The target is a CBS domain-containing protein from the Haloarculaceae, a family of salt-loving archaea. Its binding site combines an exposed strand, a hydrophobic patch between strands and a helix, and several acidic loops.

Target sequence: MTETAVEEIMTTPVLTVAPDETLSDAAWAMRDTAIKSVAVIDADCEPVGILTSTDFVQLAADDVDPSETTVEERMTTTVETIGPDATVSEAATYLLDSGFNHIPVVDGDVVGILTTTDILRHTASTAPA

Starting antibody Fv: VH: EVQLVESGGGLVQPGRSLRLSCTASGFSVKNHWMDWVRQAPGKGLEWVAEIQSIYYGSHTEYAESVKGRFTISRDDSKSIVYLQMNSLRTEDTALYYCTRILPLISLRRLIYFMPVWGKGTTVTVSS VL: DIQMTQSPSSVSASVGDRVTITCRASQSVSYRLNWYQQKPGKAPKLLIYKASSLFSGVPSRFSGSGSGTDFTLTISSLQPEDFASYFCQQTYSLPWTFGGGTKVEME

In silico complex, binder last:
Amino acid sequence: MTETAVEEIMTTPVLTVAPDETLSDAAWAMRDTAIKSVAVIDADCEPVGILTSTDFVQLAADDVDPSETTVEERMTTTVETIGPDATVSEAATYLLDSGFNHIPVVDGDVVGILTTTDILRHTASTAPA
Amino acid sequence: EVQLVESGGGLVQPGRSLRLSCTASGFSVKNHWMDWVRQAPGKGLEWVAEIQSIYYGSHTEYAESVKGRFTISRDDSKSIVYLQMNSLRTEDTALYYCTRILPLISLRRLIYFMPVWGKGTTVTVSS
Amino acid sequence: DIQMTQSPSSVSASVGDRVTITCRASQSVSYRLNWYQQKPGKAPKLLIYKASSLFSGVPSRFSGSGSGTDFTLTISSLQPEDFASYFCQQTYSLPWTFGGGTKVEME
Repeated sequence: MTETAVEEIMTTPVLTVAPDETLSDAAWAMRDTAIKSVAVIDADCEPVGILTSTDFVQLAADDVDPSETTVEERMTTTVETIGPDATVSEAATYLLDSGFNHIPVVDGDVVGILTTTDILRHTASTAPA
Repeated sequence: EVQLVESGGGLVQPGRSLRLSCTASGFSVKNHWMDWVRQAPGKGLEWVAEIQSIYYGSHTEYAESVKGRFTISRDDSKSIVYLQMNSLRTEDTALYYCTRILPLISLRRLIYFMPVWGKGTTVTVSS
Repeated sequence: DIQMTQSPSSVSASVGDRVTITCRASQSVSYRLNWYQQKPGKAPKLLIYKASSLFSGVPSRFSGSGSGTDFTLTISSLQPEDFASYFCQQTYSLPWTFGGGTKVEME
């Protein structure tokens, strides 16, 4: 019974950003790198939130000016992280219990983001037809 | 707790080789950008080499003064970063630090800073 | 390579003094400038990144300012533990380069 580790299926690479950076600057970096998720880190380099390309859809619906709005104003705040060697089952349990769709993966610093989509993709690839 | 501990320094004659080791605890070196920075006695800091995390392709970069002579590498299973130093010169004499570098978005670009440093290991190249 | 020039090379100061250290880049590095503190026999310690952002655990008496080519580190009221050397670093482009350092010592 081999359990899959979070690092095997998590979203990588991940960009990091300070909370006071503008949404516009984050969007530009995400576009230029084709990276869809950004971890927001504080001055200790600890994750405090997550911002995804999907969040920008909500910003457009709200008529938010991304050049005048900071990442911390619109990020999903996080209170938990998970290690890269944690099991997918542990991560799935956390996401189900919390209702969050993402969790930062930390190995000293943020090294990836595990998403519910990552888990679903993994489950689909290993499930019987 | 995150720590970096360098070893392998010593006294060596010009033209000889040394291999420095940087052992990480509290994290896996393969997951991070890792750099070597040196400091000659009574002098400032000089960046030497960098190896990117596996997520960025493990690419390496070198200062021009060491290119062709030094090789940065890592052993992922042991969480150790190496600096192989060949054809050593007296101007390579320095305290060598291992560092973990962090990229961050700023003004639509990446910036880099070094929040974690080891204690350093001394290399003396002298006849 | 981008040259980083610090001044002064040393400062003699007393506890309570305001200390100002400057760093000049040979070309614009935008805000990609870090400051480190180094005490004798110890590794450098990050103080400020992104020109003016205080790293966690760094006392508020430290502040950084500037952009482009001219940067300043200020200690508003020097404390006994602040006697150390201070280095700037640009991370605009490889090779990452450091200033020559400024030693702050007891008068």

All complexes described here are computer models, and the binding outcomes drawn from them are predictions, not measurements. Numbering is sequential along each chain. Binder residues are marked VH or VL, and unmarked residues belong to the target.

Step 1 combines VH R100N, VH L110Y and VL K50H. In the starting design, VH R100 forms a salt bridge with D109, VH L110 grazes L15, and VL K50 pairs with D20 and E21. With these changes introduced, predicted affinity falls sharply, and no reliable pose emerges. Removing two positive charges from an acidic interface is a likely cause, though the changes are not separated.

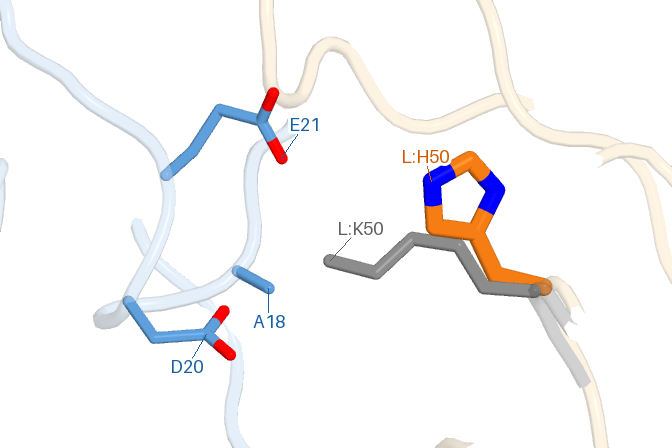
VL K50H, laid onto the earlier pose near A18, D20 and E21, with the old side chain gray, the new one orange and target residues blue. The close-ups each come from a single predicted structure, whose polar contacts are dashed; the text counts only contacts that most of the models share.

Step 2 makes VH S28Y, VH I105T and VL L54I. The VH S28 backbone hydrogen-bonds to D107, VH I105 nestles among L15, V17, A29 and V38, and VL L54 brushes A43. The changes make the modeled antibody bind worse. Its placement is uncertain, but threonine may suit the hydrophobic patch poorly.

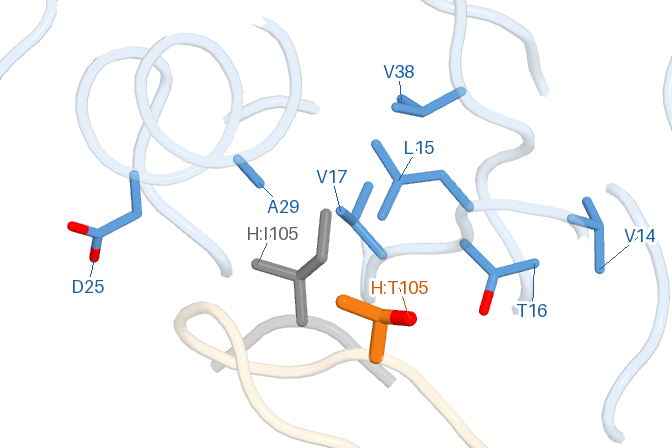
VH I105T among L15, V17, A29 and V38.

Step 3 pairs VH L102V with VH L110T in CDR-H3. The first leucine rests against C45 and D109, and the second lightly touches L15. The pair leaves a much weaker predicted binder. No dependable pose is available, although both changes remove hydrophobic surface that may support the fit.

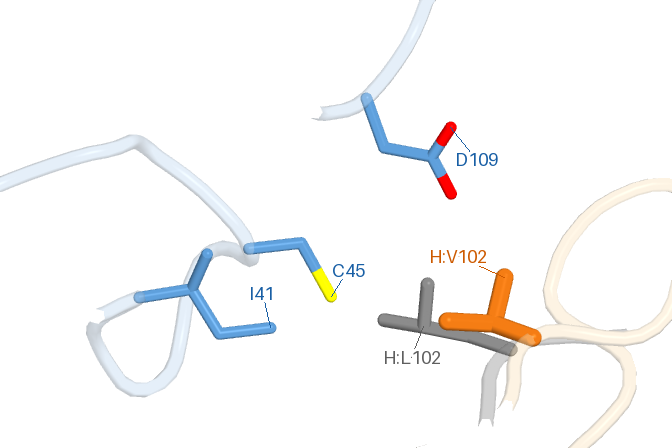
VH L102V beside I41, C45 and D109.

Step 4, VH F113W, enlarges a CDR-H3 ring that lies against C45. With tryptophan introduced, computed affinity drops steeply. The complex cannot be modeled with confidence, so a lack of room for the double ring is only a guess.

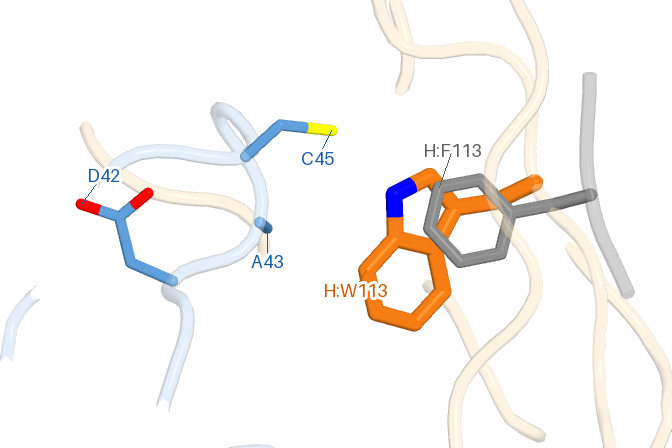
VH F113W near D42, A43 and C45.

Step 5 tries VH L102V alone, shortening the side chain that meets C45 and D109. This is predicted to make the antibody bind worse, again without a trustworthy pose. Valine branches closer to the backbone and may not reach those partners. The loss is milder than in step 3, suggesting that VH L110T adds a cost there.

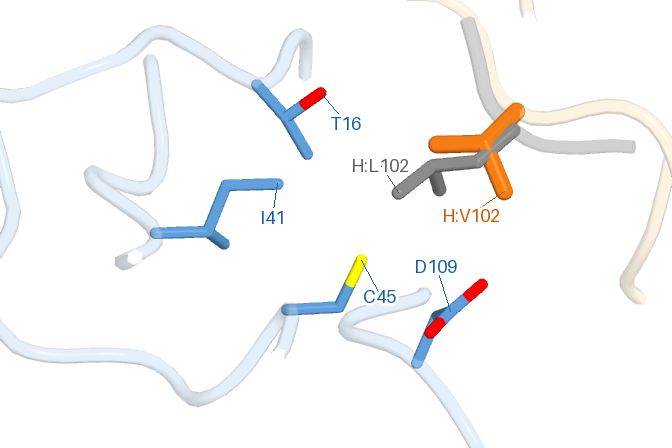
VH L102V with T16, I41, C45 and D109.

Step 6, VH F27H, replaces a CDR-H1 phenylalanine that leans on D107. The result is a weaker binder in the model. Histidine only skims D107 and G108, and nearby VH H32 loses a hydrogen bond to D107. The larger ring probably helps hold CDR-H1 against this loop.

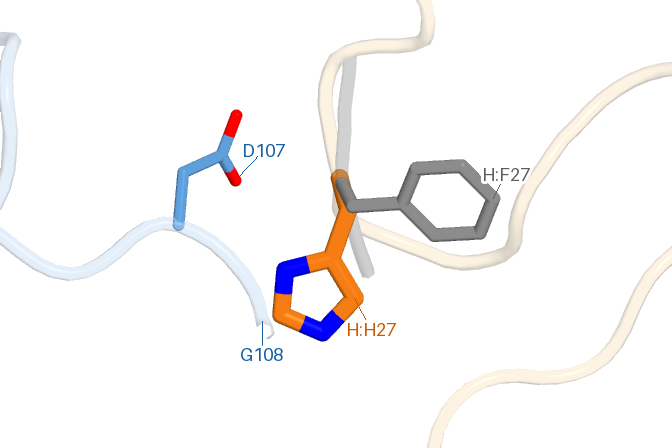
VH F27H beside D107 and G108.

Step 7 combines VH I105H and VH L107I. VH I105 occupies the hydrophobic patch and bonds backbone to backbone with T16, while the VH L107 backbone bonds to E21. With both introduced, expected affinity falls greatly. No clear pose results, but a polar ring is plausibly a poor match for the patch. The starting design is still the current lead.

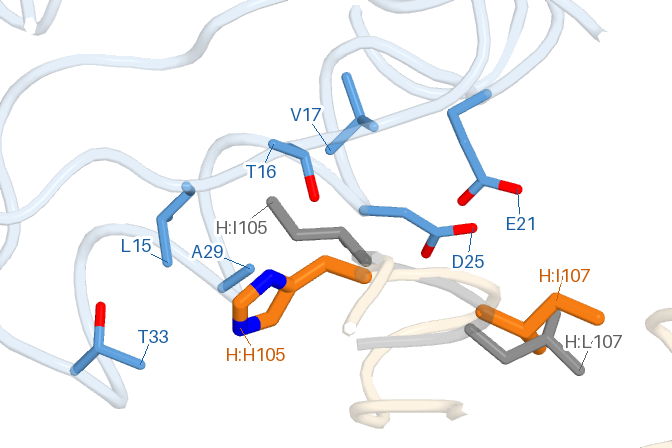
VH I105H and VH L107I near L15, V17, E21 and A29.

Step 8 makes VH N31H and VH P115K. VH N31 hydrogen-bonds to D107 and touches V111, while VH P115, in CDR-H3, has no lasting target contact. Together the changes make the antibody bind better in the prediction, and it becomes the current lead. Histidine keeps both partners, adds a hydrogen bond to E7 and reaches P84. Lysine lies along C45 and forms a salt bridge with D109. Either gain may outweigh the hydrogen bond that VH H32 loses to D107.

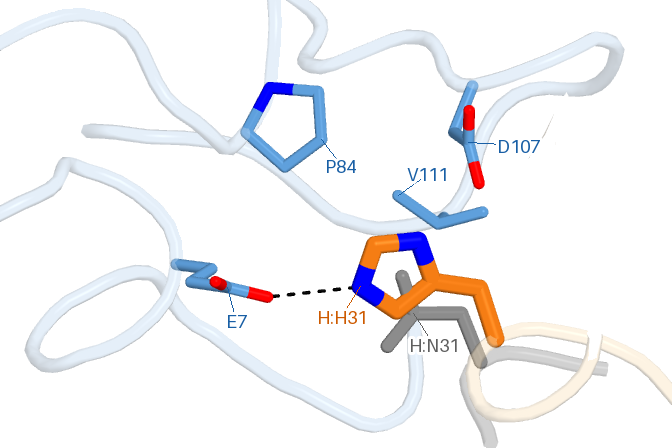
VH N31H among E7, P84, D107 and V111.

Step 9, VH P103Q, replaces a CDR-H3 proline that only grazes T16 in the current lead. It yields a far stronger predicted binder and is carried forward. The glutamine backbone hydrogen-bonds to T16, while VH F113 loses contact with C45. Proline also bonds to T16 in the starting design, so contacts hardly explain the gain. Freeing the backbone from the proline ring may let the loop settle more comfortably.

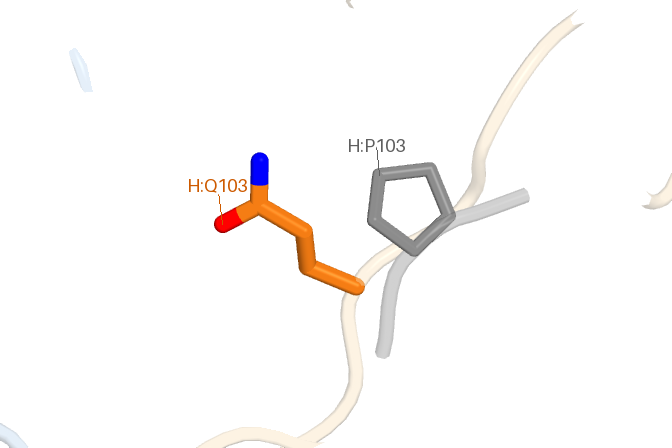
VH P103Q, with no target residue close enough to draw.

Step 10 tests VH I105T alone, where isoleucine now contacts L15, V17, A26, A29 and V38. With threonine introduced, modeled affinity falls. The backbone bond to T16 survives, but of the packing partners only V17 remains, and VH L110 comes away from L15. A new hydrogen bond from VH S106 to E21 apparently cannot repay the lost hydrophobic burial.

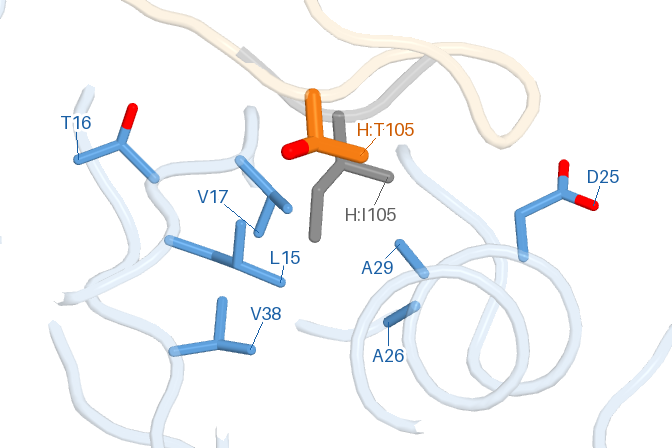
VH I105T with L15, T16, V17, A26, A29 and V38.

Step 11, VH H32Y, alters a CDR-H1 histidine that hydrogen-bonds to the D107 backbone. The antibody is predicted to bind far worse. Tyrosine keeps that bond and adds bonding and packing with D109, but VH R100 loses contact with G108. The longer ring may disturb its neighbors, though the contacts do not account for so large a loss.

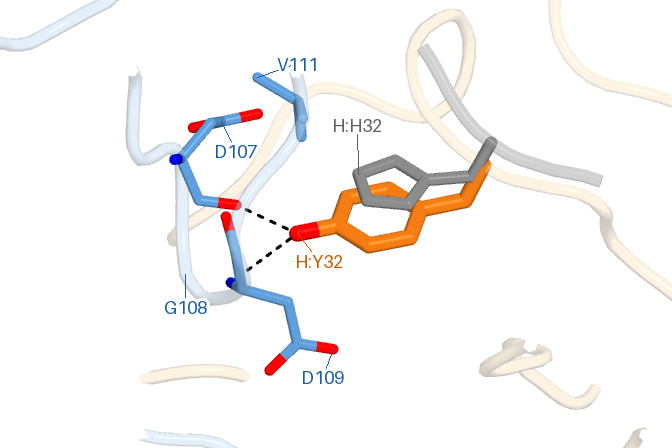
VH H32Y beside D107, G108, D109 and V111.

Step 12 couples the same VH H32Y with VH H31Y, replacing the histidine that bonds to E7 and D107. This leaves a much weaker computed binder. VH Y31 retains the E7 bond and reaches M10, but gives up P84 and the D107 bond. VH Y55 loses M10, and VH R100 again loses G108. Since VH H32Y is so costly alone, the effect of VH H31Y is unclear.

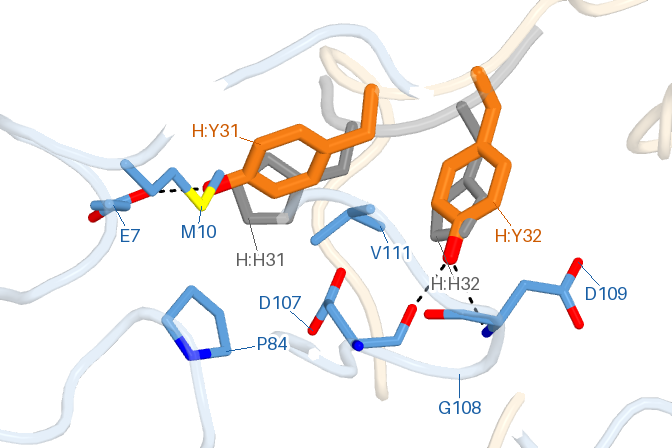
VH H31Y and VH H32Y near E7, M10, D107 and D109.

Step 13 combines VH F27Y, VH S28K and VH L102H. The first two positions contact D107, and the third meets C45 and D109. With all three introduced, predicted affinity declines. Those contacts persist, while lysine adds salt bridges to E7 and D85 and histidine hydrogen-bonds to T16 and D109. The contacts offer no explanation, but new polar bonds may fail to repay the cost of shedding water.

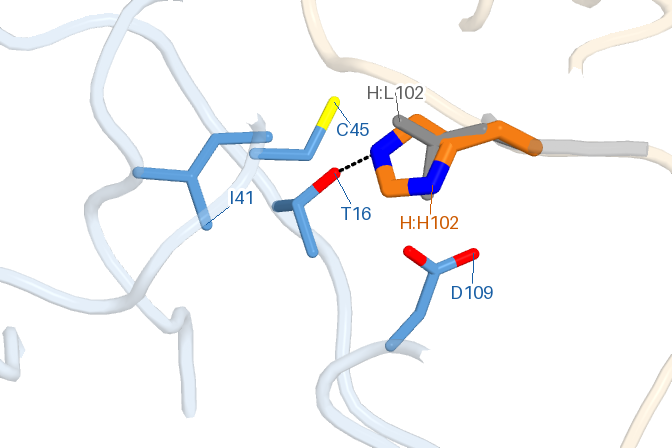
VH L102H among T16, I41, C45 and D109.

Step 14 restores two starting residues through VH H31N and VH Q103P. The histidine engages E7, P84, D107 and V111, and the glutamine backbone bonds to T16. The reversal makes the modeled antibody bind worse. Asparagine loses E7 and P84, whereas proline keeps a T16 bond. Reduced CDR-H1 contact and a stiffer CDR-H3 could both contribute.

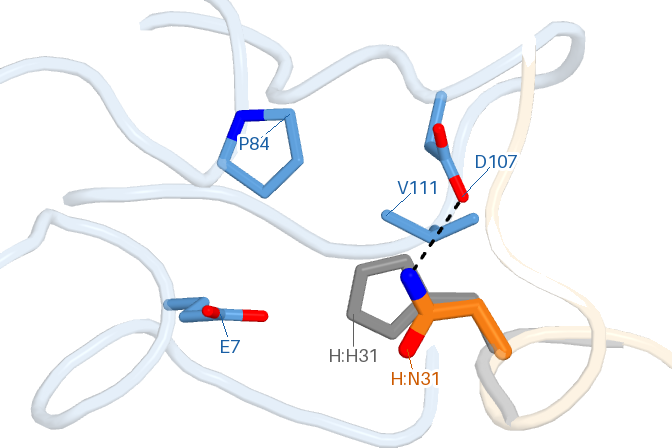
VH H31N with E7, P84, D107 and V111.

Step 15 makes VH G57D, VH L107G and VL Y31H. VH L107 now just brushes E21 and D25, and the other two, in CDR-H2 and CDR-L1, make no persistent target contact. The trio gives a stronger predicted binder, which becomes the current lead. The VH G107 backbone hydrogen-bonds to E21, while the other new residues remain without steady partners. Glycine may ease the loop toward E21, but no change can be credited individually.

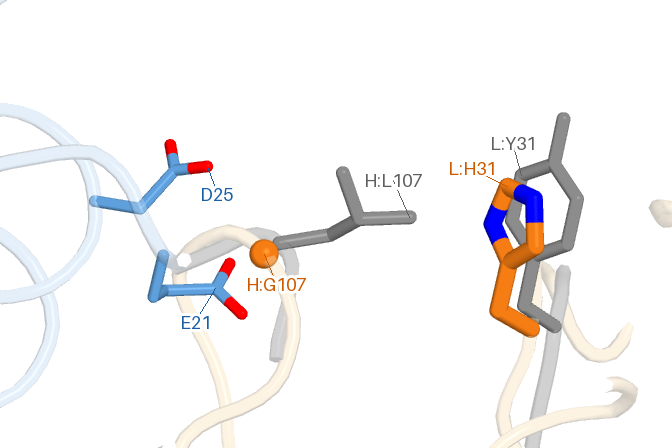
VH L107G and VL Y31H, shown with E21 and D25.

Step 16 pairs VH L102K with VH Q103P, replacing the leucine against C45 and D109 and the glutamine bonded to T16. It leaves a binder expected to be weaker. Lysine hydrogen-bonds to T16 and still touches D109, but loses C45; proline keeps the backbone bond. The returning proline could explain the decline by itself, so lysine's share is unknown.

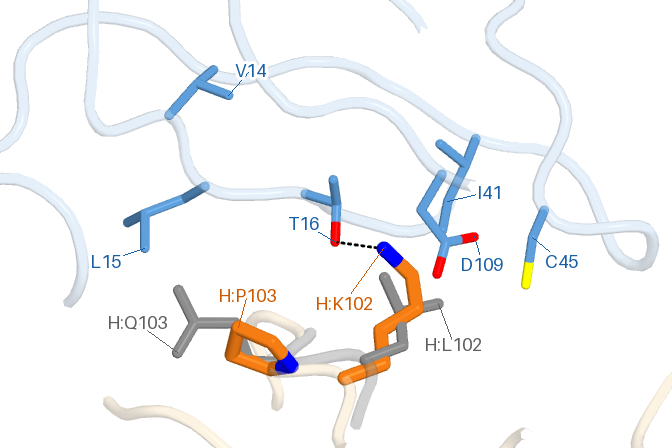
VH L102K and VH Q103P near T16, I41, C45 and D109.

The best design is the lead from step 15, predicted to bind far better than the start. It carries VH N31H, VH G57D, VH P103Q, VH L107G, VH P115K and VL Y31H.

Its sequence: VH: EVQLVESGGGLVQPGRSLRLSCTASGFSVKHHWMDWVRQAPGKGLEWVAEIQSIYYDSHTEYAESVKGRFTISRDDSKSIVYLQMNSLRTEDTALYYCTRILQLISGRRLIYFMKVWGKGTTVTVSS VL: DIQMTQSPSSVSASVGDRVTITCRASQSVSHRLNWYQQKPGKAPKLLIYKASSLFSGVPSRFSGSGSGTDFTLTISSLQPEDFASYFCQQTYSLPWTFGGGTKVEME

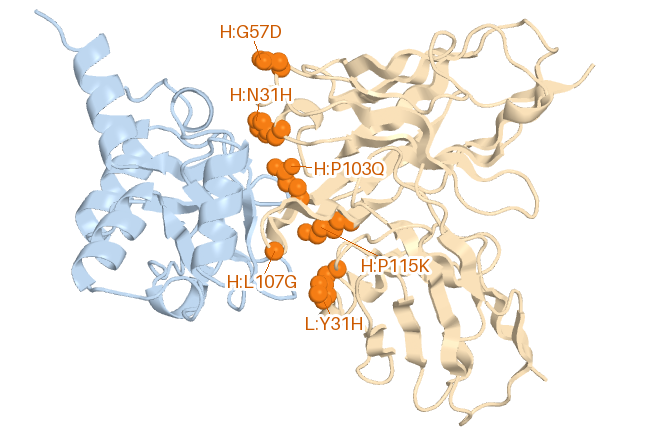
The whole final complex, with the target pale blue, the binder pale orange and side chains that differ from the start as orange spheres.

The predictions favor a hydrophobic CDR-H3 center surrounded by partners for the target's acids. In the confidently modeled final interface, VH I105 fills the patch around V17, VH L104 lies against T16, V17 and I41, and VH L102 covers C45. Positive side chains meet the acids: VH R100 and VH K115 at D109, VH K30 at E7, and VL K50 at E21. The D107 loop is best served by VH F27 and hydrogen-bonding histidines at VH 31 and VH 32. Glutamine in place of proline at VH 103 is the clearest single gain, while glycine at VH 107 is supported only as part of a group.

The models disfavor polar residues at VH 105, valine at VH 102, histidine at VH 27, and larger rings at VH 32 or VH 113. Extra hydrogen bonds and salt bridges do not by themselves ensure better predicted binding.